# Reading a nanobody's interface with a Dictyobacter protein

The target, a DUF4351 domain-containing protein from Dictyobacter: MPDNNYDELRNTWIYQEIQQHIQTQLQQQDREKQYQALYIIVQARFPRLLALVEQKATTTHNARQLQTLVIHVASARTEKEARRQLLDAASPS

The starting binder, a nanobody (VHH): QVQLQESGGGLVQPGGSLRLSCAASGSISSIISMGWYRQPPGKQREWVATINSEGRLFYADSVKGRFAISRDNAKNTVYLQMNDLKPEDTAVYYCNAAAVNALSWGQGTQVTVSS

In silico complex, binder last:
Amino acid sequence: MPDNNYDELRNTWIYQEIQQHIQTQLQQQDREKQYQALYIIVQARFPRLLALVEQKATTTHNARQLQTLVIHVASARTEKEARRQLLDAASPS
Amino acid sequence: QVQLQESGGGLVQPGGSLRLSCAASGSISSIISMGWYRQPPGKQREWVATINSEGRLFYADSVKGRFAISRDNAKNTVYLQMNDLKPEDTAVYYCNAAAVNALSWGQGTQVTVSS
């Protein structure tokens, strides 16, 4: 078996591991940006709800789910409406 | 970028008072709200009070009536007047500033309420 075939497979595997790591870091950075946006909006508009926002930091919500929350909280007209949006997403099970 | 420096913490007896200060510097024109948070020993950080750019004041239920947040725009400083302090108020107090695309936190100042 030529050593070049094993080296190529190992290099391909290493390349794929690096690409996966970069993609994971980019997704984590995007999630953090959305979480920060949610935090900023809640602190400015409905700061009594910050405990619920911090519970989101302990869940495995992705960037898309957090962006949806940002839109809903930014559009909420009352604290009660914003609380409902955060509780629906923060509820266990 | 906003830099925050807290001061005014210390040791105080129950029933006493302290005033915390948070001086903001840097890109302060972008700030839309400032707040106070605290982390009691062995517990998670919790929100205490907020003042937004319109001057509206918000308080956690546990401190309402005892704490007062205020702002001196000329000094870019936010204050937390803490009255009728209780042992449960013992915590590291953090200042926070929210700007359009950034959150900034101070280093924290220790408040200890003990007899």

The site is a helical surface involving target residues between R10 and E54. Numbering runs sequentially along each chain, without an antibody scheme. All structures and binding changes here are computed, and none has been checked by experiment. Each round mutates the best design so far, called the reference, and is judged against it.

## The binder's three CDR loops

Would T50F+N101L, in CDR2 and CDR3, likely compromise the binder's hold on the target? Yes, it probably would. Both mutations trade a small polar side chain for a larger hydrophobic one. Neither the starting design nor this variant docks reliably, so contacts cannot explain the loss.

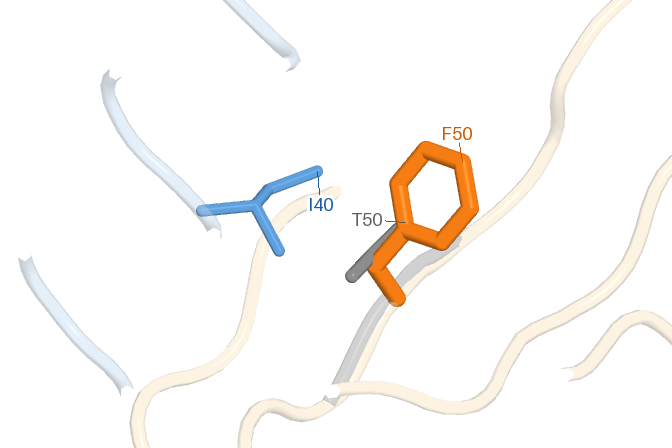
T50F near target I40, with the old binder overlaid on the new pose, the old side chain gray, the new one orange and target residues blue. Here and below, any dashes link polar atoms that lie close in one sampled model; only those that persist from model to model count as bonds in the text.

How does S33Y, in CDR1, change binding? It is predicted to erode it. Tyrosine keeps a hydroxyl but needs far more room than serine. Crowding is possible, though the placement is too uncertain to show it.

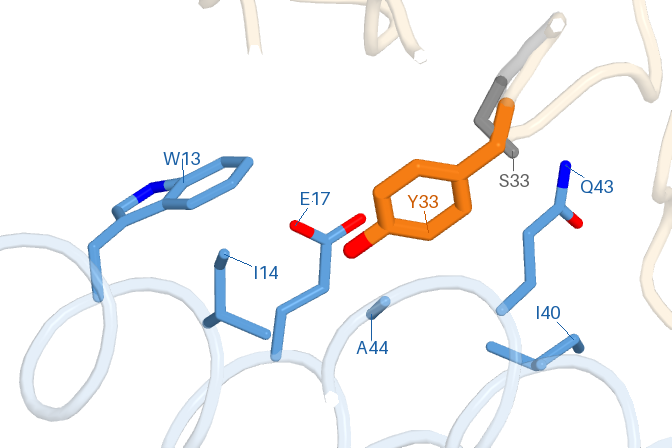
S33Y, overlaid on the new pose, with target W13, I14, E17, I40, Q43 and A44.

Is S33A+F58L favourable or unfavourable for binding? Unfavourable, by prediction. CDR1 loses a hydroxyl and CDR2 an aromatic ring. The complex stays ill-defined, and neither mutation can be blamed alone.

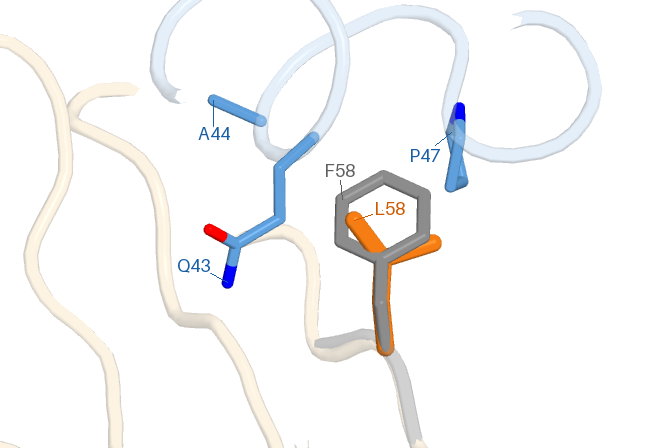
F58L, overlaid on the new pose, with target Q43, A44 and P47.

What does A98Q+L103W do to complex formation? It is predicted to disfavour it. Both CDR3 side chains grow, and position 98 turns polar, without giving the binder a settled place on the target.

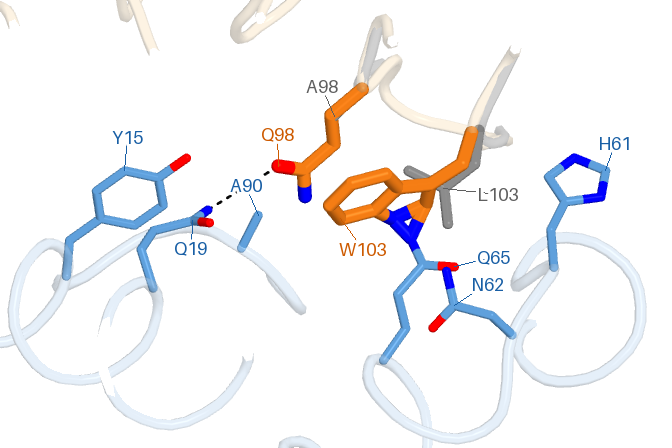
A98Q+L103W, overlaid on the new pose, with target Y15, Q19, H61, N62, Q65 and A90.

Is N52L+F58W an upgrade over the reference? No, it is a predicted downgrade. CDR2 gives up an amide and gains a larger ring, but no trustworthy contacts emerge to explain the result.

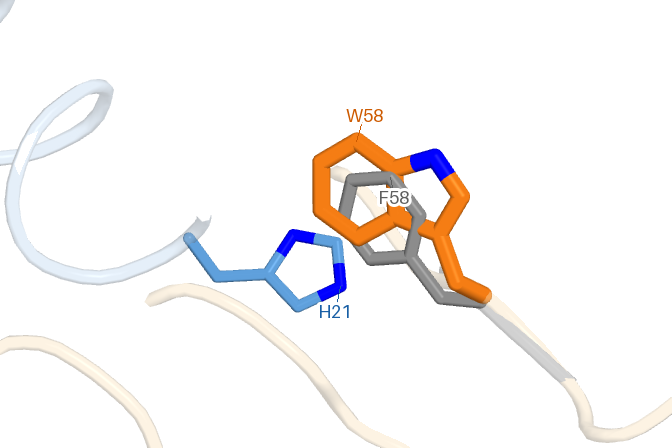
F58W, overlaid on the new pose, with target H21.

Would Y59N+A99L likely weaken the binder's hold? Unlikely; it probably stays about the same. In the variant, CDR2's N59 grazes target R48 and CDR3's L99 grazes target I40. These marginal contacts bring no clear benefit, and the starting design remains the reference.

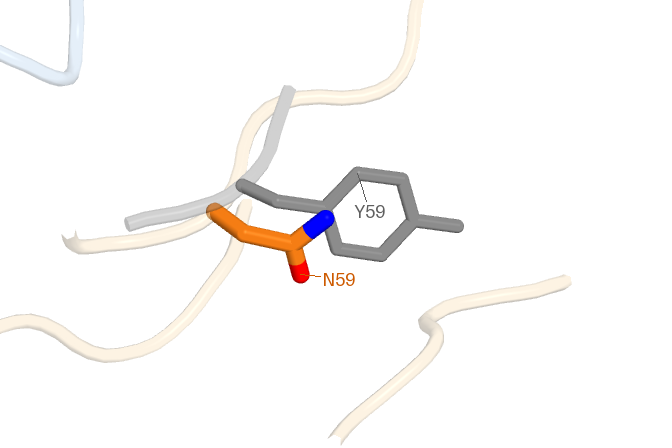
Y59N, with no target residue near enough to draw.

How does I32A+N101L affect binding? It is expected to erode it. CDR1 loses hydrophobic bulk while CDR3 gains some, and the docking remains uncertain. N101L has now appeared in two poorer variants, but never alone.

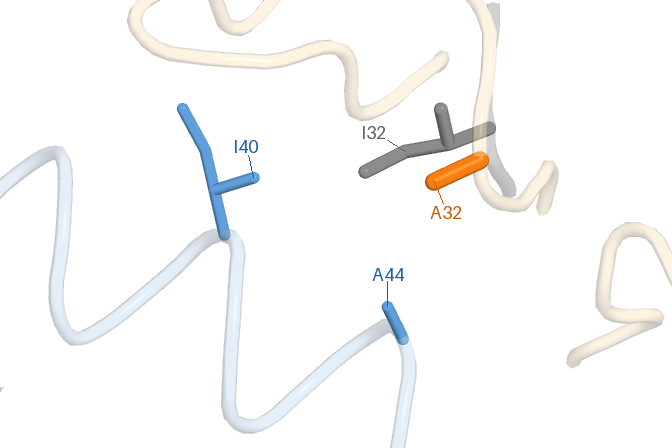
I32A with target I40 and A44.

Is A102V favourable or unfavourable? Neither; it looks neutral in the prediction. A slightly larger side chain at this CDR3 position leaves the binding mode unresolved, and it is not kept.

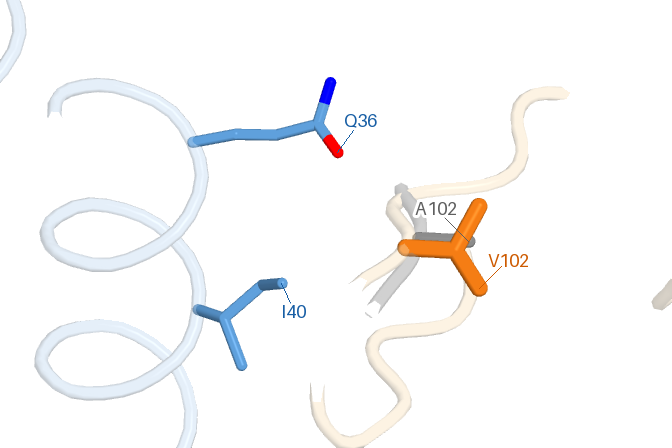
A102V with target Q36 and I40.

What happens to complex formation with N52L alone? It is predicted to be disfavoured. Leucine resembles asparagine in size, but its side chain cannot form hydrogen bonds. That suggests the CDR2 amide matters, although no dependable pose identifies a partner.

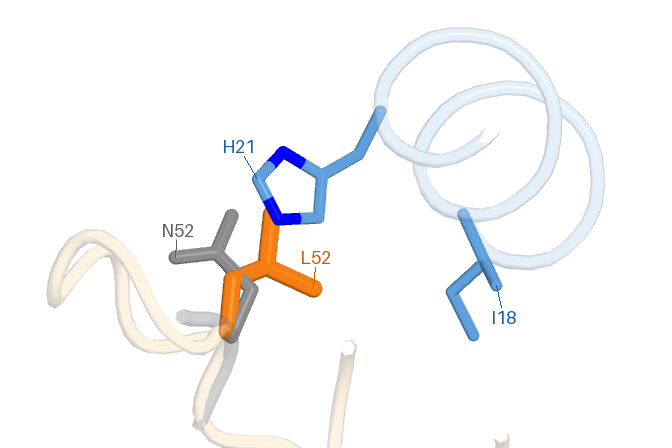
N52L, overlaid on the new pose, with target I18 and H21.

Is E54W, in the binder's CDR2, an upgrade? Yes, a large predicted one, and it becomes the reference. The binder now takes up a defined position, yet W54 itself makes no consistent contact with the target. Removing a negative charge may help, or the ring may influence the loop's shape; direct contacts do not explain the gain.

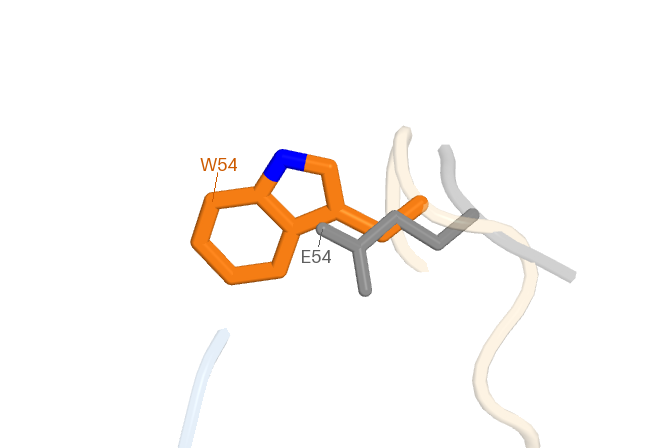
Binder mutation E54W, with no target residue within drawing range.

## Around target Q43 and the neighbouring helix

Would T50E+N96L likely compromise the hold? Yes, probably severely. In the reference, binder T50 rests against target Q43 and P47, while CDR3's N96 hydrogen-bonds to that same Q43. The variant has no reliable pose. Glutamate plausibly brings charge into a snug, uncharged spot, and leucine cannot replace the hydrogen bond. Either could be responsible.

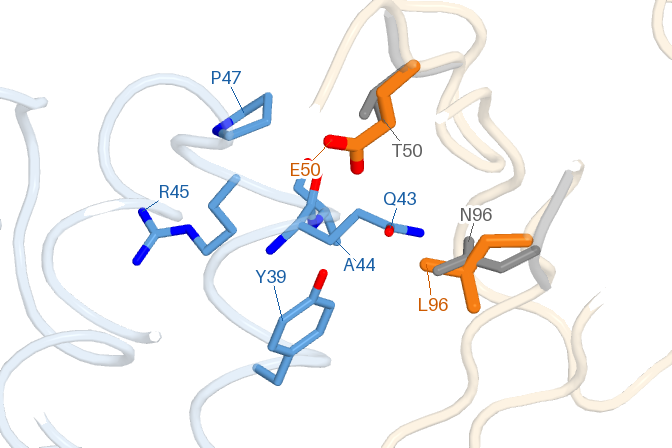
T50E+N96L, overlaid on the earlier pose, with target Y39, Q43, A44, R45 and P47.

How does V100W+A102S, in CDR3, change binding? It is predicted to boost it, and both mutations join the reference. Binder V100 only brushes target I40, whereas W100 lies against target E17, I18 and H21. It also hydrogen-bonds to target H21 and makes a backbone hydrogen bond with target Q25. Binder position 102 skims target Q36 and I40 both before and after, while binder W54 now packs against target I14. Tryptophan's broad ring and NH group seem well suited to this partly polar helix face, though its contribution is not isolated from the serine's.

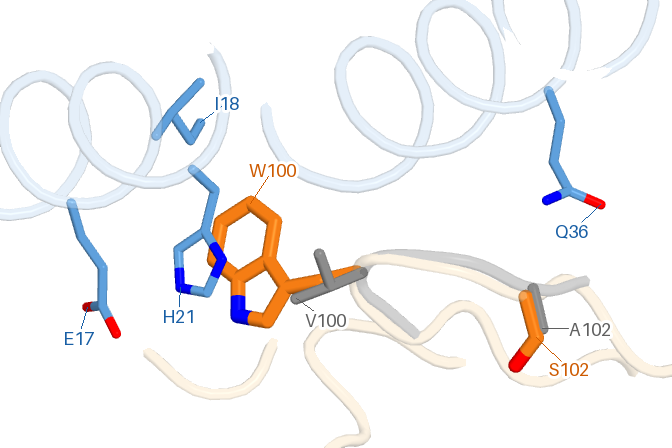
V100W+A102S, overlaid on the new pose, with target E17, I18, H21 and Q36.

## The surfaces near target A44, W13 and I40

Is N52R+S102L favourable or unfavourable? Strongly unfavourable, as modelled. In the reference, binder N52 hydrogen-bonds to the backbone of target A44, and binder S102 lightly touches target Q36 and I40. The variant no longer docks convincingly. Arginine may be too long to preserve the backbone bond, and its charge comes near target R45, but leucine could also contribute.

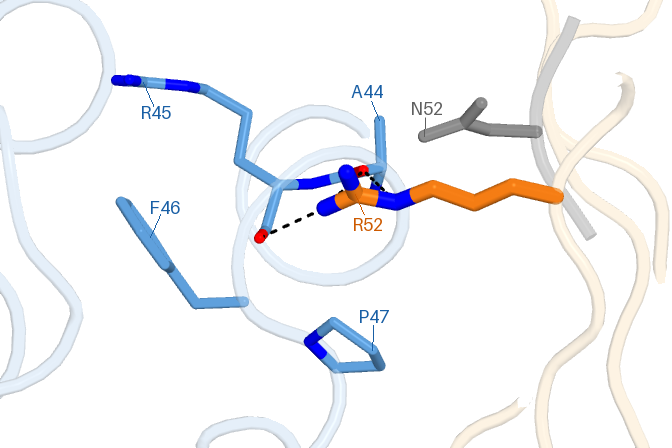
N52R with target A44, R45, F46 and P47.

What does W54R+L103R do to complex formation? It is predicted to disfavour it heavily. Binder W54 lies along target W13, I14 and E17, with a backbone hydrogen bond to target R10. Binder L103 nestles against target Q36, Y39 and I40. With both replaced, the defined pose disappears. Putting charges on two largely hydrophobic patches is a plausible cause, though their shares cannot be separated.

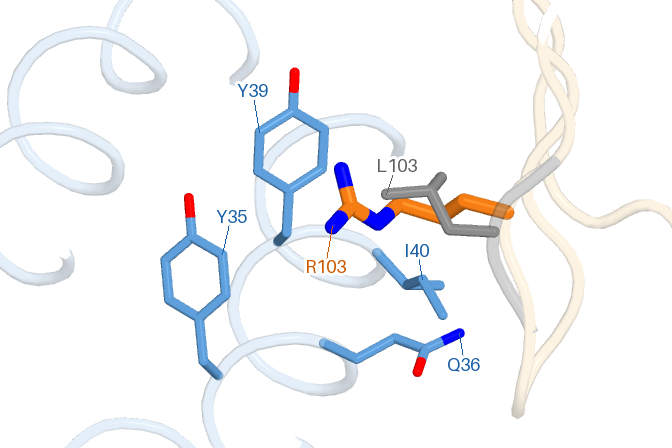
L103R with target Y35, Q36, Y39 and I40.

## Target P47 and the stretch before it

Is F58M an upgrade over the reference? No, it is a steep predicted downgrade. Binder F58 packs against target P47, and with methionine the placement becomes uncertain. Aromatic rings often stack well on proline, and a flexible chain may be a poor substitute. The earlier leucine and tryptophan variants, though paired with other mutations, also fit a preference for phenylalanine's shape.

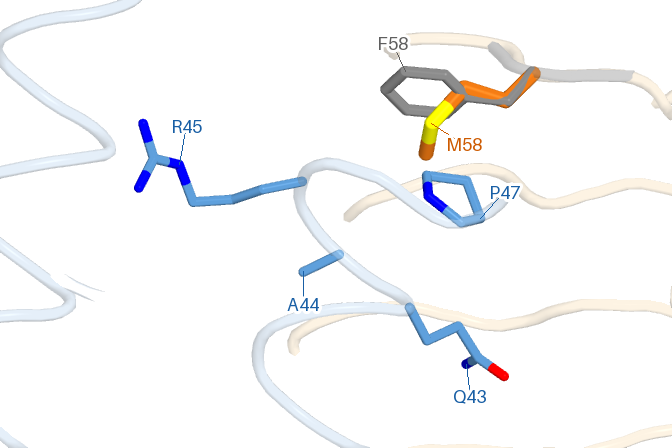
F58M, overlaid on the earlier pose, with target Q43, A44, R45 and P47.

Would G35L+N96K likely loosen the binder's hold? Yes, probably by a wide margin. CDR1's G35 just reaches target Q43, which hydrogen-bonds to binder N96. The variant loses its stable placement. Leucine may overfill the space, and lysine brings length and charge where a short amide fits. Both variants that replace N96 fare badly, although each carries a second mutation.

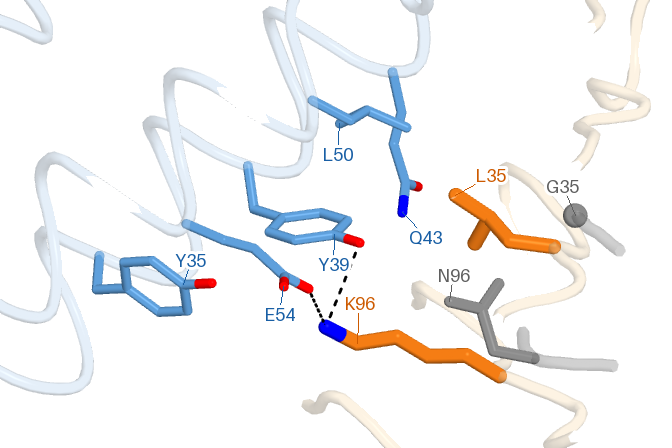
G35L+N96K with target Y35, Y39, Q43, L50 and E54.

How does N52T change binding? It is predicted to erode it sharply. The reference's hydrogen bond to the target A44 backbone gives way to an unresolved complex. Threonine is polar, but shorter and branched. Alongside the leucine and arginine variants, this suggests that the position needs asparagine's particular reach and bonding geometry.

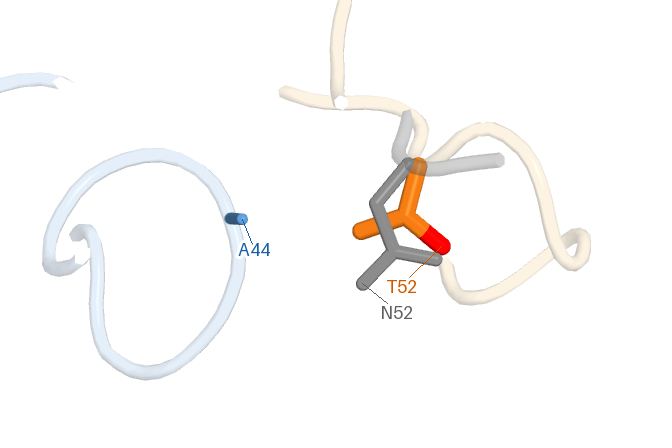
N52T, overlaid on the earlier pose, with target A44.

Is G35A+A99T favourable or unfavourable? Favourable, by prediction, and both mutations are kept. Where binder G35 only grazes target Q43, A35 packs against it. Binder position 99 stays in faint contact with target I40. A methyl group may fill a gap too small for leucine, though the threonine could share in the gain.

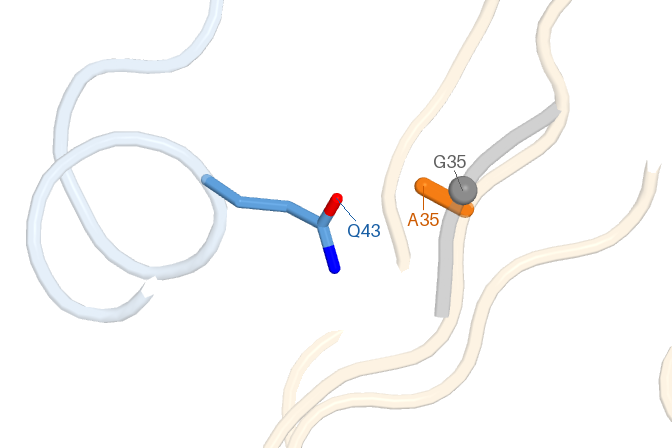
G35A with target Q43.

## The whole interface

The best design carries G35A+E54W+A99T+V100W+A102S. It has a confidently modelled interface and is predicted to bind far better than the start.

Its sequence: QVQLQESGGGLVQPGGSLRLSCAASGSISSIISMAWYRQPPGKQREWVATINSWGRLFYADSVKGRFAISRDNAKNTVYLQMNDLKPEDTAVYYCNAATWNSLSWGQGTQVTVSS

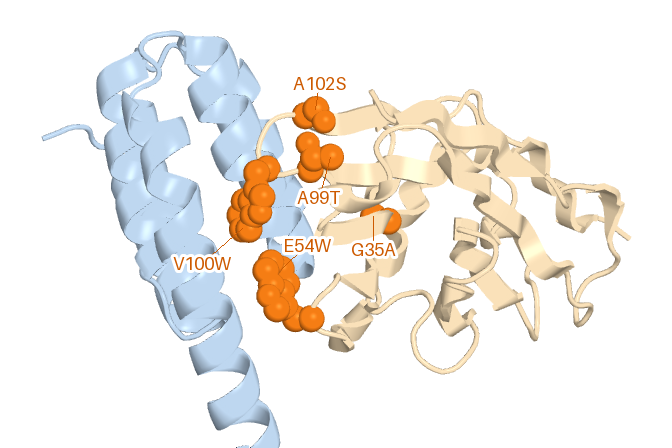
The final complex, with the target pale blue, the binder pale orange and side chains that differ from the start as orange spheres.

The predictions favour small or polar binder side chains around target Q43 and A44. Binder S33, N96 and framework Y37 hydrogen-bond to target Q43, while binder A35 packs against it. Binder T50 and N52 bond to the backbone of target Q43 and A44, respectively. Asparagine at 52 has the firmest support, since even single replacements fare worse.

Around this polar centre, the models favour hydrophobic packing. Binder I32, A98 and L103 cover target I40, and binder F58 and framework W47 meet target P47. On the neighbouring helix, tryptophans suit binder position 54, against target W13, I14 and E17, and position 100, against target E17, I18 and H21.

The predictions argue against replacing binder N52 or F58. More tentatively, because the evidence comes from paired mutations, they discourage bulk at binder position 35 and charge at positions 50, 96 and 103. At binder position 54, they favour the uncharged aromatic ring over either charged residue tried.